The binder covers a patch of the Bacillus subtilis acetolactate synthase small subunit where the end of a helix, neighbouring strands and their loops meet. Hydrophobic side chains lie there among basic ones and exposed backbone groups. Every structure and binding effect described here comes from computation rather than experiment.

Target sequence: MKRIITLTVVNRSGVLNRITGLFTKRHYNIESITVGHTETAGVSRITFVVHVEGENDVEQLTKQLNKQIDVLKVTDITNQSIVQRELALIKVVSAPSTRTEINGIIEPFRASVVDVSRDSIVVQVTGESNKIEALIELLKPYGIKEIARTGTTAFARGTQQKASSNKTISIV

Starting nanobody, numbered sequentially rather than by an antibody scheme: QLQLVESGGGLVQAGGSMRLSCAASGTVDFLAMGWHRQAPGKQRELVAKIYERDKNYDDSVKGRFTISRDNTKNTVYLQMNSLKVEDTAVYYCAAIASYYDGETYWGQGTQVTVSS

Modelled complex:
Amino acid sequence: MKRIITLTVVNRSGVLNRITGLFTKRHYNIESITVGHTETAGVSRITFVVHVEGENDVEQLTKQLNKQIDVLKVTDITNQSIVQRELALIKVVSAPSTRTEINGIIEPFRASVVDVSRDSIVVQVTGESNKIEALIELLKPYGIKEIARTGTTAFARGTQQKASSNKTISIV
Amino acid sequence: QLQLVESGGGLVQAGGSMRLSCAASGTVDFLAMGWHRQAPGKQRELVAKIYERDKNYDDSVKGRFTISRDNTKNTVYLQMNSLKVEDTAVYYCAAIASYYDGETYWGQGTQVTVSS
């Protein structure tokens, strides 16, 4: 079962190592990790995309993460309306005769060619995982040499409906 | 020098209540504050923590203990209700400064003893 778990953590030496060590000890399959600074000095945001065996397993993970004082906030946003993005670089086998065709394939994805060599091109694409996967599938027949992906960063959307009064509704 | 000073510990009968306080000296802003405890022969464990409006509790104290922080964010409290003998431990205040590469500061500890 795929989960998106976000953490707000103190940006200090060893924090990431301790957090990922917890996932490793529990044999979680980590699909991606993104880490970056936040608007608050000394605080970082981590987005984990992981595969877990059940919902009780996710609850135990969250409890384990929260036992650490360096972990300021843990949120499982999997079942919320989310904004998520990833950047991918895809190195595709390309001859001069196929480059026009490849350009036609990537244009609807708003992807761009960012490097050209004698026998390959590098295509940049940003978006949700399904968009990136769809482009990869369309490029496979040409031969994919390498893929470099950042992993997913995500927010819960500000326009989610709230049952209780006094909740703020944000328009993007 | 930044110091965390705990107060409020002591002896209490099971089923009773107690409030711990932890005051920070100095002007450092804290991102988060919390309480740990160490029972005899056990490792120190997180009891409760507070970050902005988010509060987290260990399962063993959920529903019985309440963490709170005053408006100045230099004092943190632990209200302990329905105390059990198993809550007997040295309770430590901890705080994380908002300074870059924030350090964790620890208090000296205060003994809480729950008698049956």

In the starting binder's CDR2, K49 hydrogen bonds to the backbone of target N66, Q68 and V71. Binder Y51 lies against target T8 and L72, D54 forms a salt bridge with target K73, and N56 rests on target N66. In CDR1, L31 meets target V43. In CDR3, I96 touches target V10 and I69, while T104 and the G102 backbone hydrogen bond to target R12. Framework residues H36, L46 and D59 meet target I69, K67 and K63, respectively. Each step modifies the working design, the best so far.

Step 1, Y51K in CDR2, is predicted to diminish binding greatly. The ring that lay against target T8 and L72 is gone, and no reliable bound arrangement emerges. A flexible, charged lysine probably suits this partly hydrophobic spot poorly, especially near target K73. Y51 stays.

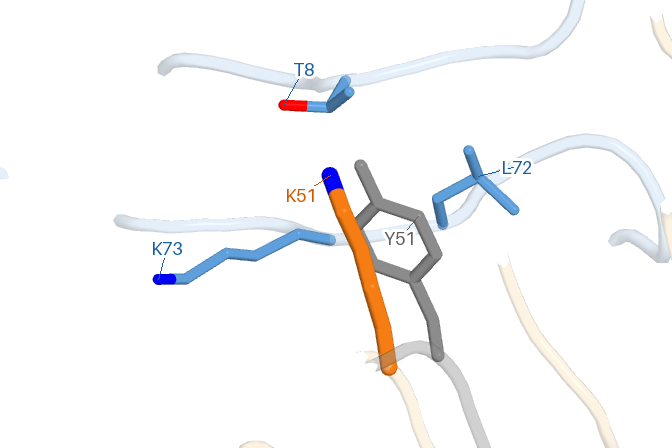
Y51K beside target T8, L72 and K73, with the old side chain gray, the new one orange and target residues blue. Each close-up shows one of several predicted models, with close polar atoms joined by dashes; the discussion ignores those that don't recur across predictions.

Step 2, Y100T in CDR3, leaves computed binding about the same. Neither side chain holds a lasting contact with the target. Binder Y99 gains contacts with target A41, S170 and I171, while D54 loses its salt bridge, changes that may offset each other. The replacement is not kept.

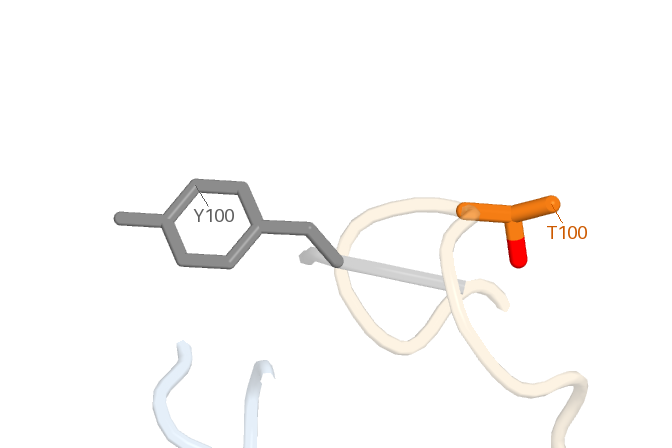
Y100T, with the old binder overlaid on the new pose and no target residue near enough to draw.

Step 3 combines Y51R, D58W and G102E, and is predicted to bind far worse. Previously, binder Y51 covered target T8 and L72, D58 grazed target K67, and the G102 backbone bonded to target R12. Now the binder cannot be placed with confidence. Another positive charge at 51 echoes step 1, but any of the replacements could contribute, and all are dropped.

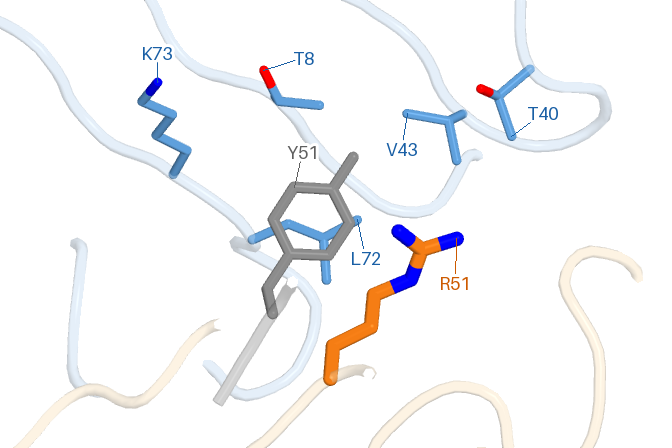
Y51R with target T8, T40, V43, L72 and K73.

With step 4, Y51W, computed binding goes up. Tryptophan retains the contacts with target T8 and L72 and extends to K73, while binder I96 picks up target D70. The larger ring plausibly covers more of the strand surface, including the lysine's hydrocarbon stem. W51 enters the working design.

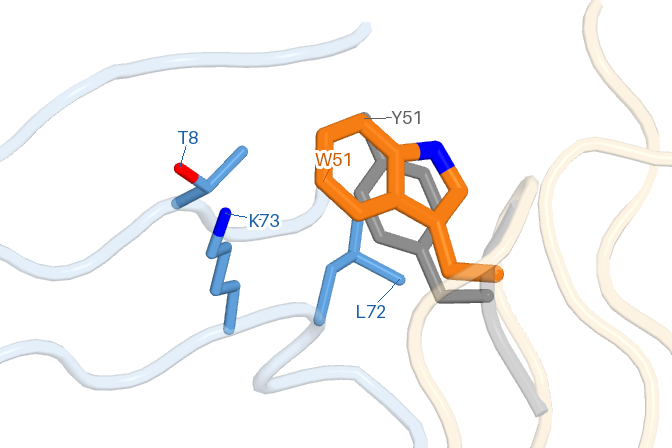
Y51W with target T8, L72 and K73.

Step 5 makes L31I, N56S and D101Y together, and the predicted effect is negative. Binder I31 still meets target V43, and Y101, like the aspartate, only brushes target R12. The shorter S56 nearly loses target N66, and binder K49 loses its packing and side-chain hydrogen bond with that residue. Loosening around N66 may be the cost, though no replacement is isolated. None is retained.

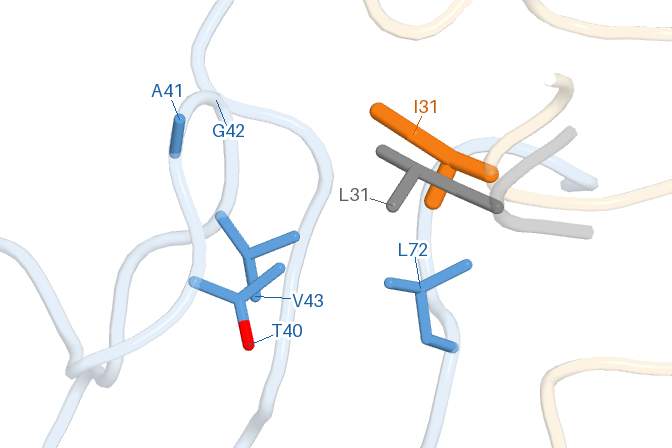
L31I with target T40, A41, G42, V43 and L72.

Step 6, L31V in CDR1, is predicted to bind about as well as the working design. The smaller valine trades firm contact with target V43 for glancing contacts with V10, V43 and L72. Binder Y100 gains target N11 and H37, perhaps compensating. L31 remains.

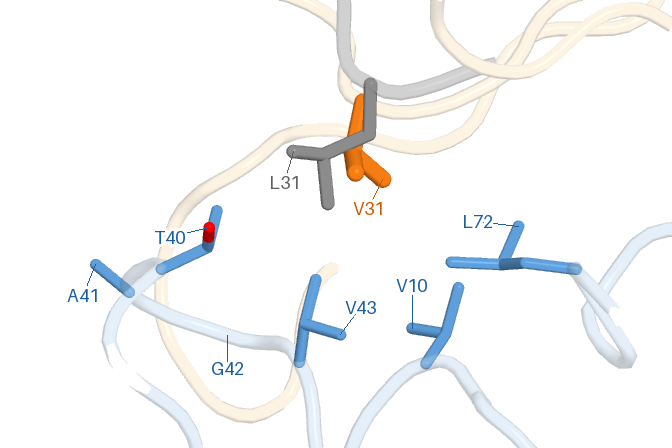
L31V with target V10, T40, A41, G42, V43 and L72.

Step 7, L31I alone, is predicted to boost binding slightly. Where leucine met only target V43, isoleucine also rests against V10 and L72. It branches like valine but has an extra carbon, which may let it fill this hydrophobic patch better. I31 is carried forward.

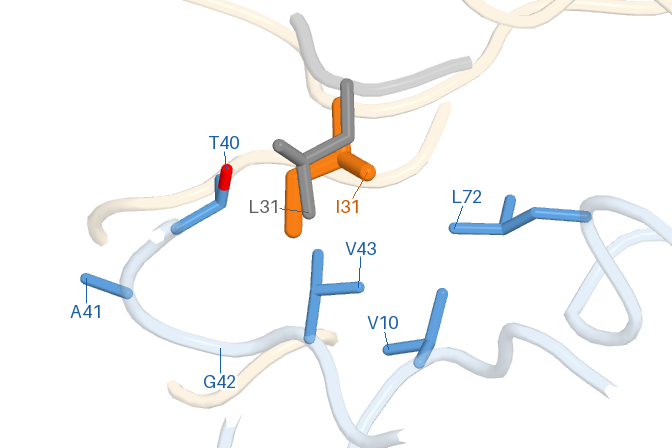
L31I with target V10, T40, A41, G42, V43 and L72.

In step 8, D101Y in CDR3, computed binding goes down. Tyrosine lies against target R12, which aspartate only grazed, so the contacts alone do not explain the decline. Losing a negative charge near the arginine is one possible cost. The working design keeps D101.

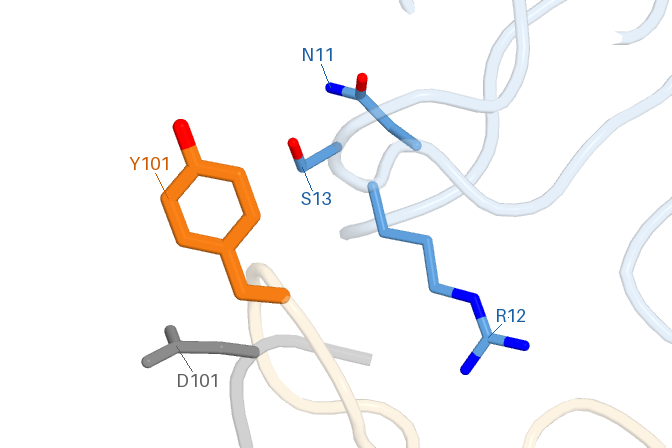
D101Y with target N11, R12 and S13.

Step 9, N56H in CDR2, makes the design less likely to bind, by the model. Histidine still touches target N66, but binder K49 loses its bond to the N66 side chain. W51 and D59 also lose packing against target K73 and K63, although D101 gains a bond to the target S13 backbone. The bulkier ring may displace its neighbours, and it is set aside.

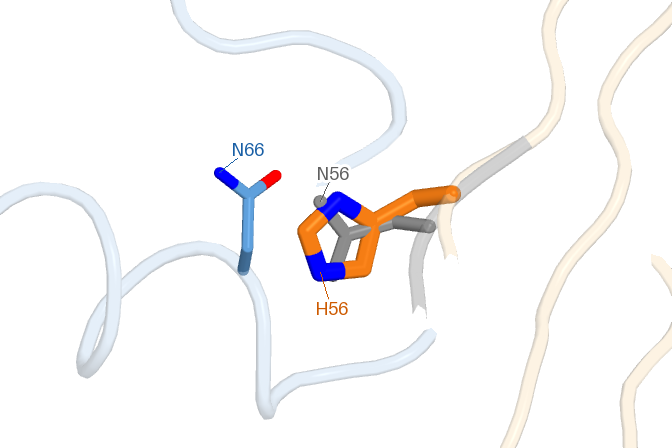
N56H with target N66.

Step 10 brings D54T, N56T and E103R, and the design is predicted to bind worse. Binder T54 touches target K73 without the salt bridge, T56 stays on target N66, and position 103 remains at the fringe of target R12. Binder K49 again loses its bond to the N66 side chain. A more positive binder may suit this basic surface less well, but the causes cannot be separated. All are discarded.

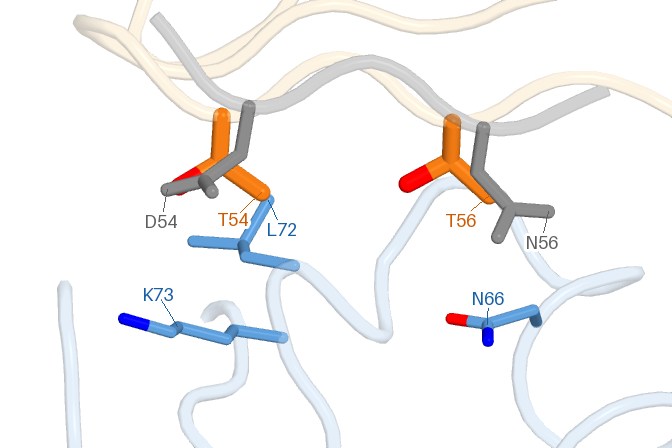
D54T and N56T with target N66, L72 and K73.

For step 11, N56S alone, the predicted effect is slightly negative. Serine hardly reaches target N66, and the bond from binder K49 to that side chain disappears. New contacts from binder L46 to target Q68 and I69 may soften the loss. N56 stays.

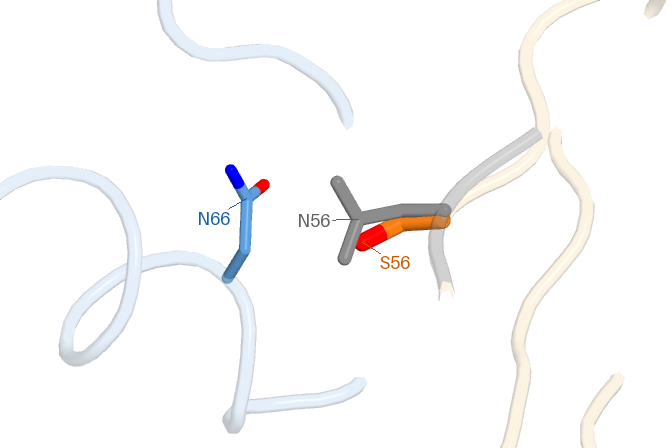
N56S with target N66.

Step 12, K49D in CDR2, sends computed binding sharply down. Lysine donated hydrogen bonds to the backbone of target N66, Q68 and V71 and to the N66 side chain. With aspartate, no dependable pose is found. Short and negative, it cannot donate those bonds and would probably be repelled by the carbonyl oxygens. K49 is retained.

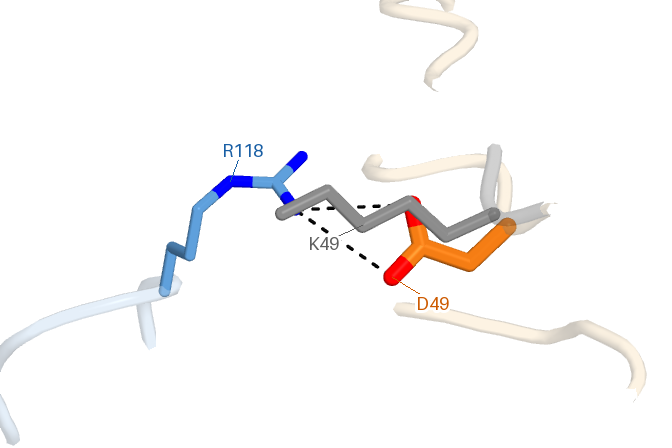
K49D with target R118, the old binder overlaid on the new pose.

Step 13 joins D54T, D101Y and G102N, and is predicted to bind better. Binder Y101 now settles against target V10, N11 and G42, and its backbone bonds to target R12. Position 102 gives up its own backbone bond to R12, while binder E103 gains one. T54 keeps contact with target K73 but loses the salt bridge. Since D101Y alone was unfavorable, its companions apparently matter, perhaps because replacing glycine reshapes CDR3 and seats the ring. All three enter the working design.

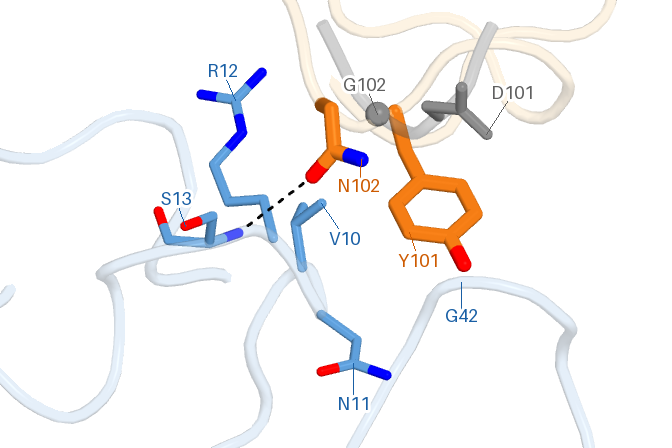
D101Y and G102N with target V10, N11, R12, S13 and G42.

Step 14, N56T, has an essentially neutral predicted effect. Threonine preserves the contact with target N66. Binder K49 shifts its packing from target N66 to I69, and binder I31 and R53 gain target V10 and Q161, respectively. Unlike in step 10, K49 loses no hydrogen bond, which may explain the tolerance. The working design keeps N56.

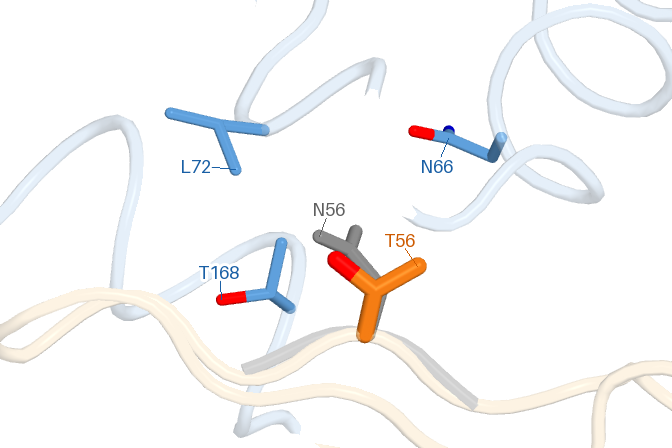
N56T with target N66, L72 and T168, the old binder overlaid on the new pose.

Step 15, combining W51Y, N56S and Y101N, is predicted to diminish binding greatly. Binder Y51 no longer reaches target K73, S56 only skims target N66, and N101 makes no stable contact. Binder N102 takes up contacts with target V10, N11 and R12, apparently too little to compensate. Shrinking these side chains together probably removes too much packing, though their shares are unknown. None is adopted.

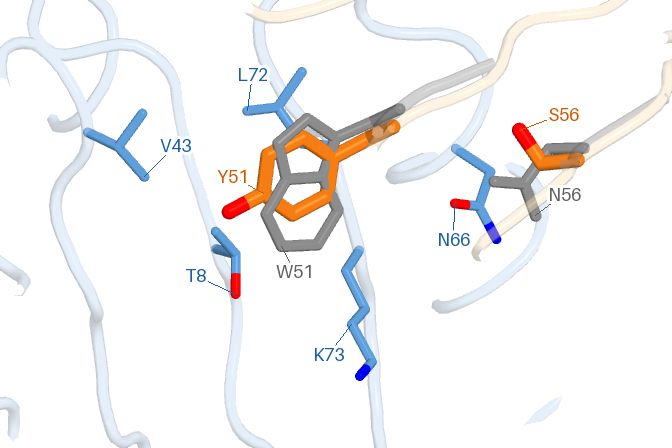
W51Y and N56S with target T8, V43, N66, L72 and K73.

The best design overall comes from step 13 and carries L31I, Y51W, D54T, D101Y and G102N. It is predicted to bind far better than the starting nanobody, with moderate confidence in the modelled interface.

Final sequence: QLQLVESGGGLVQAGGSMRLSCAASGTVDFIAMGWHRQAPGKQRELVAKIWERTKNYDDSVKGRFTISRDNTKNTVYLQMNSLKVEDTAVYYCAAIASYYYNETYWGQGTQVTVSS

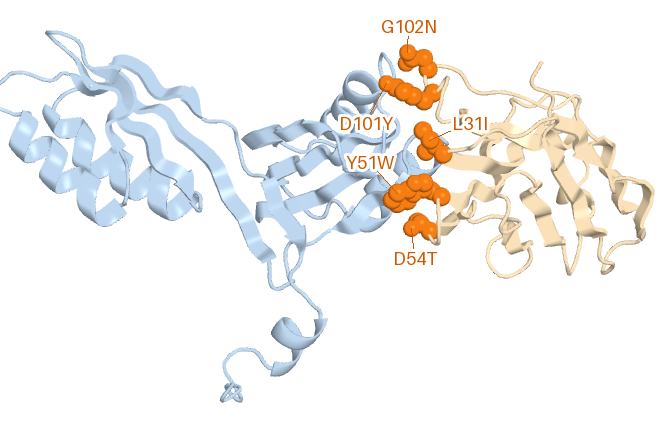
The final complex, with the target pale blue, the binder pale orange and side chains that differ from the start as orange spheres.

The predictions favor a binder with lysine at 49, donating hydrogen bonds to the target backbone at N66, Q68 and V71, and a large aromatic at 51, preferably tryptophan, over target T8, L72 and K73. Isoleucine has a slight edge at 31, beside target V43 and L72. At 56, asparagine or threonine maintains contact with target N66. Binder H36, L46, D59, I96 and T104 also carry the interface, but alternatives there are untested.

In CDR3, the predictions favor hydrogen bonds to target R12 and a tyrosine at 101 against target V10, N11 and G42. That tyrosine helps only in the set with T54 and N102, so these are best kept together. The predictions argue against aspartate at 49, a positive side chain at 51, histidine or, more mildly, serine at 56, and D101Y on its own.